Tuning a minibinder against a bacterial ArsR-type helix-turn-helix protein

The surface this binder covers runs from two helices of the target, a bacterial HTH arsR-type domain-containing protein, onto a pair of strands and the loop between them. It mixes hydrophobic and small polar side chains with several positive charges.

Target sequence: MSTPQPEEIQQVTQMFKMLSDPTRLKILLSLQEGERNVTSIAGEVHMEQSAVSHQLKLLKDNRIIKSERQGKTILYSLDDKHVVDILQKTFEHIHHR

The 89-residue binder meets it with its first two helices and starts as: GDEELLAELKQAANDINPQIDWFHDKVEEGKVTEEGEREVREIVEWAEEVARRARGRRREIARDLARRYRELLRLWRAARRAQRRRRNQ

In silico complex, binder last:
């Protein structure tokens, strides 16, 4: 197995930084059940909508989540299966004591 | 009725930042379309109509939505002109 390139290390580090925030983690967990708009996410995580919107932009800019426009609403979801798998395996790990 | 209009207005207010972000992404991607312009214009027209009919807080929200979507419309139109110029060179 080859040694990761420096830019790959930086990319992986950035991904974990995005995942290491409790607020962002709660948002990501809410998206595991399917697409949600900002109002639904805010209600589920008990945050103000403007604060959630800010976090969603950070997550989207870092390709952790994606968005789709549906009329006057934007629906957010986890970017791909690998993001879902990372979340699931992380929780499996902490339960394997 | 008026309750449905208020709900629709609140939903639009909650989605304004996501919508702006979506359209800014399309500008960055060079995917600025006439249909996108029409969609934003329709939101502006809707918000302006609500502002004319509403009173108090609903009017204030509608006026703010209209203002912000008008600014987005200006951005989109400017981006469309720039996109056309690149294709003509």
């Amino acid at each position: 197995m080859s040694t990761p390139q420096p830019e790959e290390i930086q990319q992986v580090t950035q991904m974990f930084k995005m995942l290491s925030d409790p607020t962002r983690l709660k948002i990501l967990l809410s998206l595991q059940e399917g697409e949600r708009n900002v109002t639904s996410i805010a209600g589920e995580v008990h945050m103000e909508q403007s604060a959630v919107s800010h976090q969603l932009k950070l997550l989207k800019d870092n390709r952790i989540i994606k968005s789709e426009r549906q009329g006057k609403t934007i629906l957010y979801s986890l970017d791909d299966k690998h993001v879902v798998d990372i979340l699931q395996k992380t929780f499996e790990h902490i339960h394997h004591r | 009725g008026d309750e449905e209009l208020l709900a629709e207005l609140k939903q639009a207010a909650n989605d304004i930042n996501p919508q702006i972000d979506w359209f800014h992404d399309k500008v960055e991607e060079g995917k600025v379309t006439e249909e996108g312009e029409r969609e934003v214009r329709e939101i502006v027209e809707w918000a302006e109509e609500v502002a004319r009919r509403a009173r108090g807080r609903r009017r204030e929200i509608a006026r703010d939505l209209a203002r912000r979507y008008r600014e987005l419309l200006r951005l989109w139109r400017a981006a469309r002109r720039a996109q056309r110029r690149r294709r003509n060179q």

All structures here, and all verdicts on whether binding rises, falls or holds, are computed rather than measured. Substitutions are always in the binder, and each design is built on and compared with the baseline, meaning the best design so far.

The first design is E39R, in helix 2, where Glu39 forms a salt bridge with target Arg69. The change is predicted to hurt binding badly, and no reliable pose emerges. Reversing the charge probably turns attraction into repulsion.

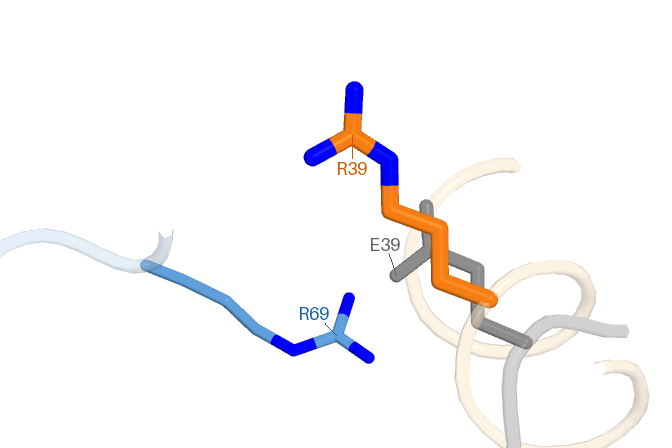
E39R beside target Arg69, with the old side chain gray, the new one orange and target residues blue. The close-ups each come from a single predicted structure, whose polar contacts are dashed; the text goes by what most predictions agree on, which may be fewer bonds.

Q19N shortens a helix 1 glutamine that lies against target Arg69 and Ile74 and hydrogen-bonds to Arg69 and the backbone of Gly71 and Lys72. The computed call is unfavorable. The binder's placement becomes uncertain, perhaps because the shorter amide cannot reach those partners.

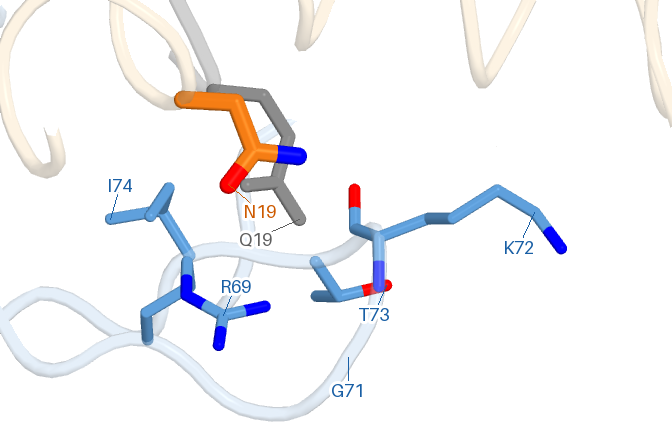
Q19N with target Arg69, Gly71, Lys72 and Ile74.

W22F trims the helix 1 ring resting on target Arg69 and Ile74. Against the baseline, this variant wins by a wide margin on predicted affinity and is carried forward. Phe22 keeps both contacts and adds target Glu68, while the binder's Gly36 backbone gains a hydrogen bond to Arg69. The smaller ring may seat better against the strands.

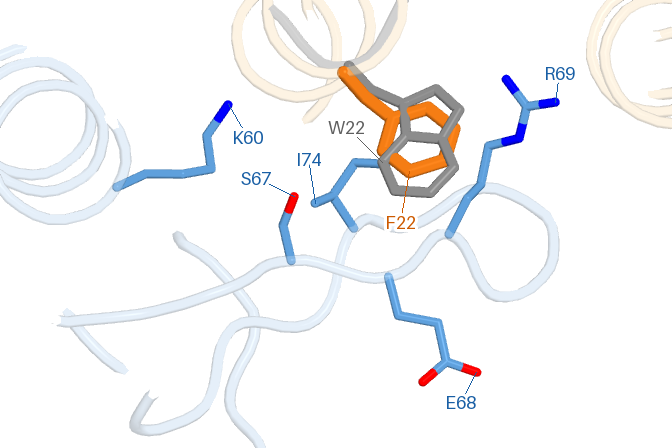
W22F with target Glu68, Arg69 and Ile74.

D15L+D25H+G36D+I43E alters residues that contact target Thr73, Lys60, Arg69 and Lys72, respectively. Relative to the baseline, it greatly weakens the modelled association, leaving no dependable pose. Losing Asp15's hydrogen bond and Asp25's salt bridge could contribute, but the four effects cannot be separated.

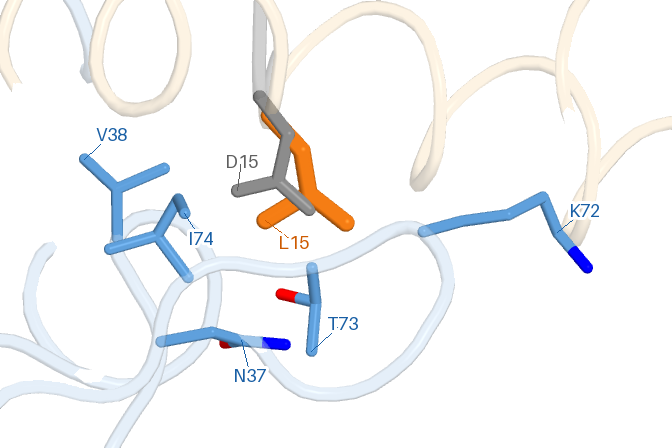
D15L overlaid on the earlier pose, near target Val38, Thr73 and Ile74.

E8D+N14L+D15L+F22V changes the salt bridge to target Lys72, the hydrogen bonds to Thr39, Gln49 and Thr73, and the ring on the strands. The combination is expected to hurt binding severely. No clear pose results, plausibly because so many helix 1 contacts are disturbed together.

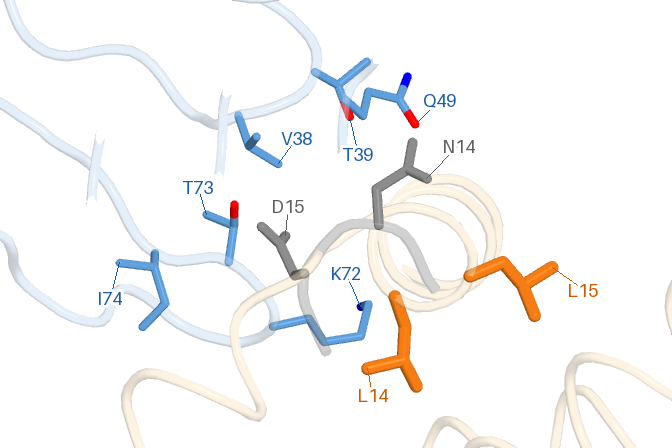
N14L and D15L overlaid on the earlier pose, near target Thr39, Gln49 and Thr73.

F23Y adds a hydroxyl to a helix 1 ring that has no persistent target contact in this baseline. The prediction comes out unfavorable. Tyr23 finds no partner either. Binder Asp21 gains salt bridges to target Lys57 and Lys60, but target Arg69 loses its packing with Gln19 and its bond to Gly36, which may cost more in this setting.

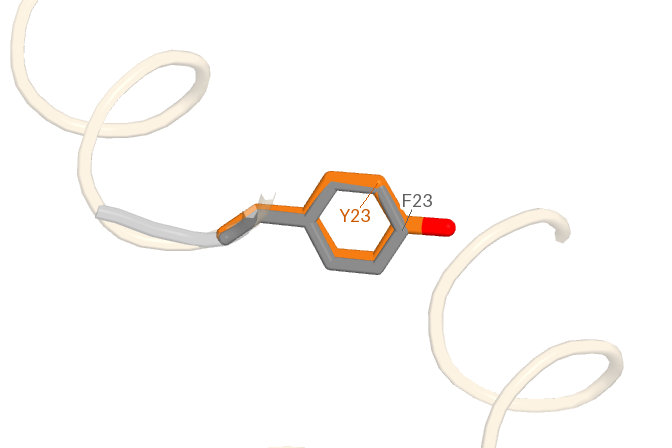
F23Y, with no target residue near enough to draw.

D21F replaces a helix 1 aspartate lying against target Lys57. The variant wins on predicted affinity and becomes the baseline. Phe21 spreads across Ser53, His54 and Lys57 on a target helix, binder Pro18 also reaches Ser53, and Asp15 gains a hydrogen bond to the target's Ile74 backbone. A broad ring likely covers this helix better than a short acid.

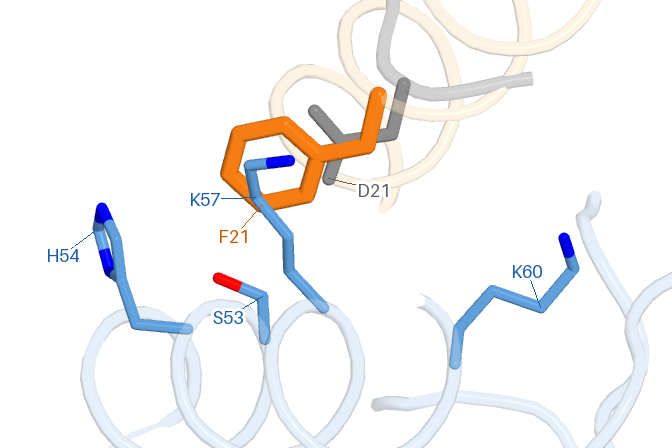
D21F with target Ser53, His54 and Lys57.

In P18I+Q19L+E39I+Y69M, the old proline sits against target Val38, Ser53, Ile74 and Tyr76, Gln19 and Glu39 engage target Arg69, and the binder's own Tyr69, in helix 3, grazes target Lys72. The set sharply weakens the predicted association and gives no trustworthy pose. Crowding at position 18 and stripping Arg69 of two polar partners are both possible causes.

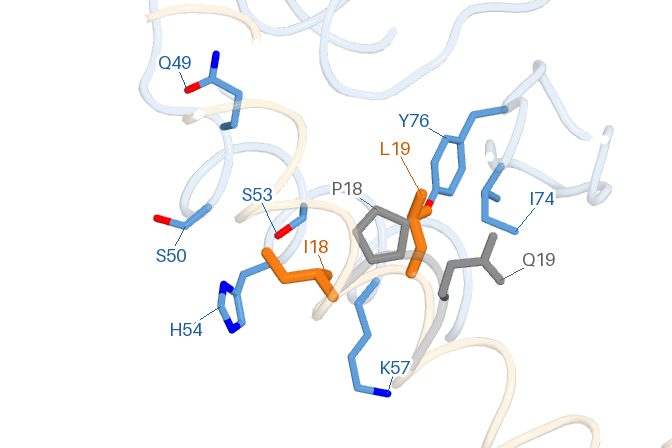
P18I and Q19L overlaid on the earlier pose, near target Ser53, Ile74 and Tyr76.

D15N removes the charge from the aspartate bonded to target Thr73 and the Ile74 backbone. The change is predicted to hurt binding greatly. Asn15 only skims the surface, and binder Asn14 loses its hydrogen bond to target Thr39. In this baseline, the neighboring polar contacts may depend on each other.

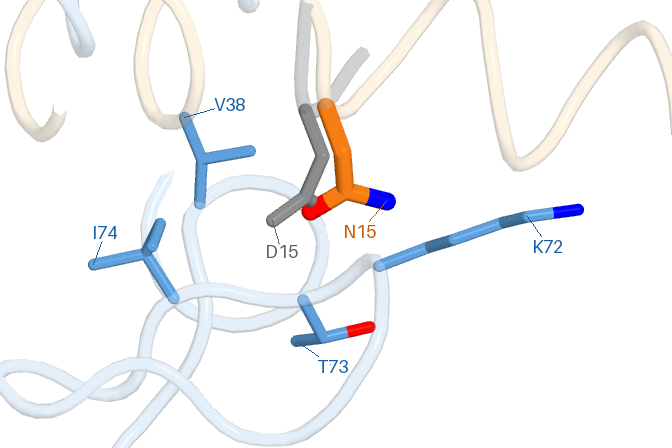
D15N with target Val38, Lys72, Thr73 and Ile74.

N14G+Q19M+F23Y+I43L replaces Asn14 (bonded to target Thr39), Gln19 (bonded to target Arg69 and the Lys72 backbone), the unengaged Phe23, and helix 2's Ile43 (against target Lys72). The computed verdict is favorable, and all four are carried forward. Gly14 makes little contact, but Met19 lies along target Arg69, Lys72, Thr73 and Ile74. Tyr23 now rests on Arg69 and hydrogen-bonds to it, and Leu43 touches both Arg69 and Lys72. Since F23Y alone loses, the new neighbors may be what lets it engage, though no single substitution can take the credit.

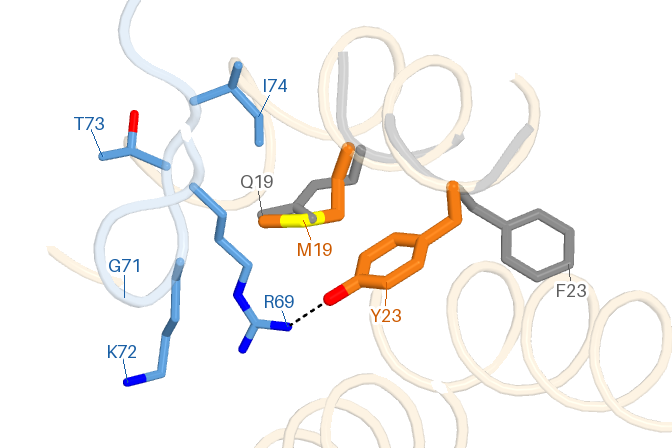
Q19M and F23Y with target Arg69, Lys72, Thr73 and Ile74.

G14N+D15N+P18E+F22W alters the lightly engaged Gly14, Asp15 on target Thr73, and Pro18 and Phe22, which share target Ile74. The variant loses on modelled affinity. All four new residues form hydrogen bonds, to target Gln49, Thr73, Ser53, Tyr76 and Ser67, yet binder Phe21 leaves the target helix. The added bonds apparently do not repay the lost packing.

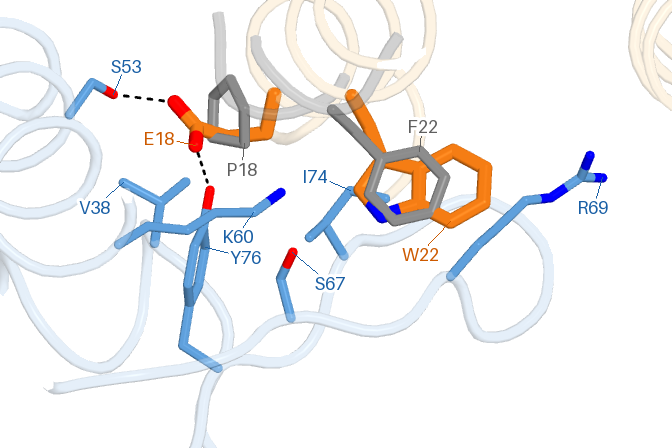
F22W and P18E with target Ser53, Ser67, Ile74 and Tyr76.

P18F puts a large ring where proline meets target Val38, Ser53, Ile74 and Tyr76. It strongly weakens the computed association. Phe18 touches the same residues, but binder Asp15 loses its bond to the Ile74 backbone and Phe21 loses target Ser53 and His54. The extra bulk probably props helix 1 away from the surface.

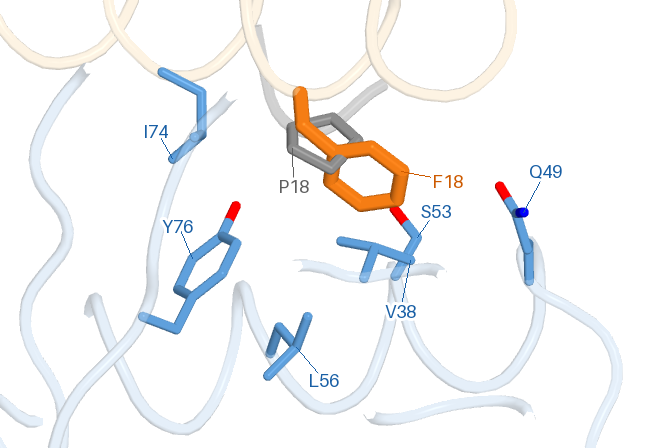
P18F with target Val38, Ser53, Ile74 and Tyr76.

Q11L changes a helix 1 glutamine that just brushes target Asn37 and Thr73. This is predicted to hurt binding badly. Leu11 settles on target Val38 and Gln49, and the binder shifts, bringing its Ile16 onto target Ser53 and His54 while losing Glu8's salt bridge and Asp15's contacts. A new hydrophobic spot at the rim seems to encourage a poorer arrangement.

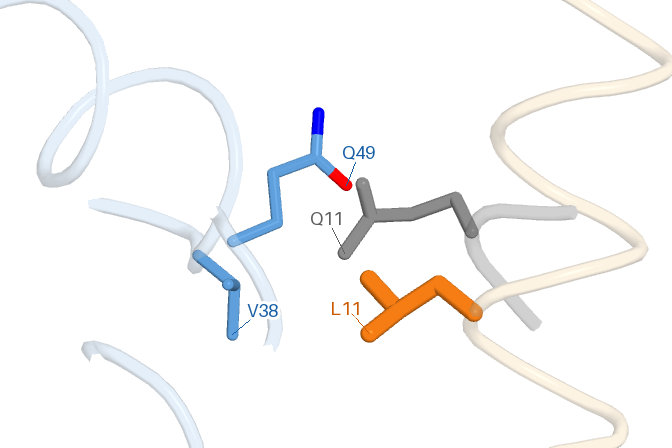
Q11L near target Val38 and Gln49, with the old binder overlaid on the new pose.

W46K replaces the helix 2 tryptophan that leans on target Lys72. The predicted effect is unfavorable. Lys46 holds no lasting contact, and the binder's Glu8 salt bridge and Tyr23 packing go too. A lysine is presumably a poor neighbor for another lysine, whose aliphatic stem the ring could cover.

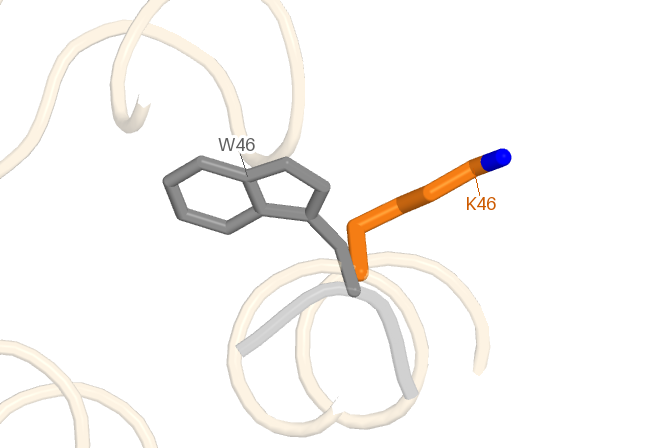
W46K, with the old binder overlaid on the new pose and no target residue near enough to draw.

F22L removes the ring spanning target Ser67, Glu68, Arg69 and Ile74. Against the baseline, the variant loses on predicted affinity. Leu22 keeps only Ile74, suggesting that this site needs a flat ring's reach as well as hydrophobicity.

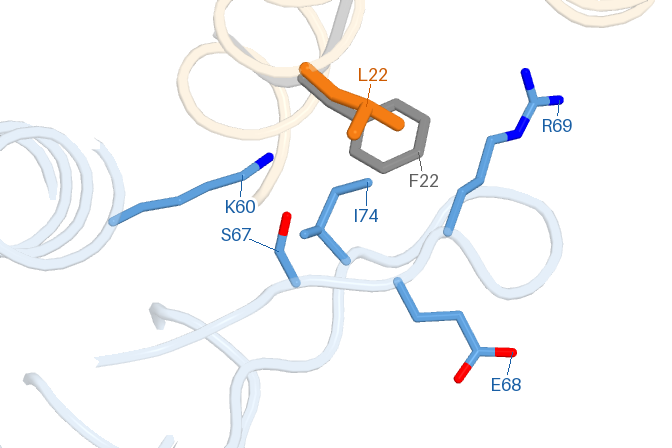
F22L with target Ser67, Glu68, Arg69 and Ile74.

D15E+F22K+Y23W+D25Y changes the aspartate on target Thr73, both rings on Arg69, and the acid pairing with target Lys57 and Lys60. It greatly weakens the expected association, and the binder cannot be placed reliably. Adding a positive charge and removing a negative one likely suits this basic surface poorly, though neither is isolated.

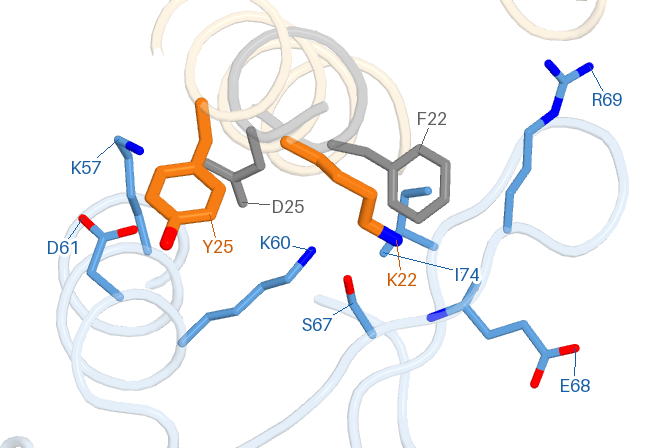
D25Y and F22K overlaid on the earlier pose, near target Lys57, Lys60 and Arg69.

E8Q+D15I+E39D+L43F alters Glu8's salt bridge to target Lys72, Asp15's bond to the target's Ile74 backbone, and two helix 2 contacts with Arg69. The change is computed to hurt binding severely. Asp39 forms a salt bridge with target Arg69, but Gln8 disengages, Ile15 and Phe43 make only glancing contact, and binder Trp46 leaves Lys72. One new ion pair seemingly cannot offset those losses.

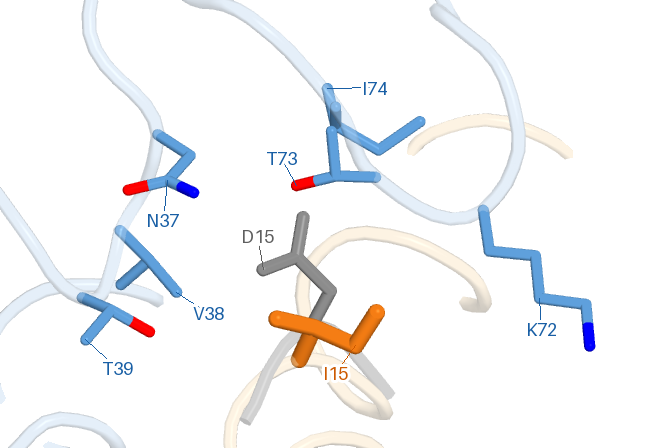
D15I with target Val38, Lys72, Thr73 and Ile74.

D15N returns on the current baseline, where Asp15 touches target Thr73 and bonds to the Ile74 backbone. The computed call is about neutral, so Asp15 stays. Asn15 loses the hydrogen bond but remains on Thr73, joined by binder Gln11. The contrast with the earlier result may mean that the packing around Met19 makes the aspartate less critical.

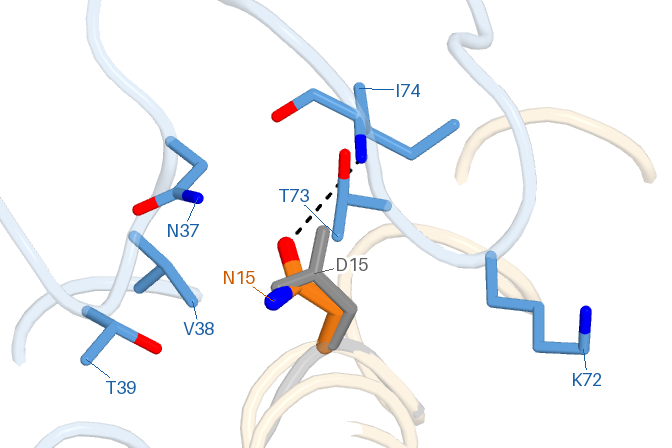
D15N with target Asn37, Val38, Thr73 and Ile74.

The best design overall is N14G+Q19M+D21F+W22F+F23Y+I43L. It has a confidently modelled interface and is predicted to bind far better than the start.

Its sequence: GDEELLAELKQAAGDINPMIFFYHDKVEEGKVTEEGEREVRELVEWAEEVARRARGRRREIARDLARRYRELLRLWRAARRAQRRRRNQ

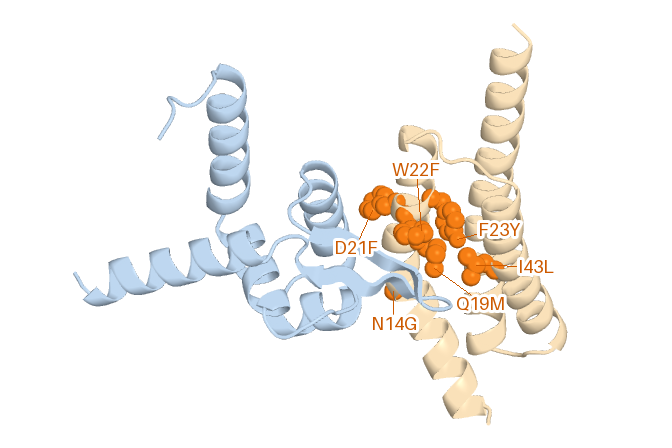
The final complex, with the target pale blue, the binder pale orange and side chains that differ from the start as orange spheres.

The predictions favor a closely packed helix 1. That means compact proline at 18, phenylalanine at 21 against the target helix, and phenylalanine at 22 on the strands, where it beats both tryptophan and leucine. Met19, Tyr23 and Leu43 surround target Arg69 and are supported as a group, together with Gly14. Around this core, the favored binder keeps Trp46 on target Lys72 and acids at 8, 25 and 39 near the target's positive charges. Position 15 suits aspartate, with asparagine tolerated only in the later background. The predictions argue against positive charge at 39 or 46, a bulky ring at 18, and leucine at rim position 11.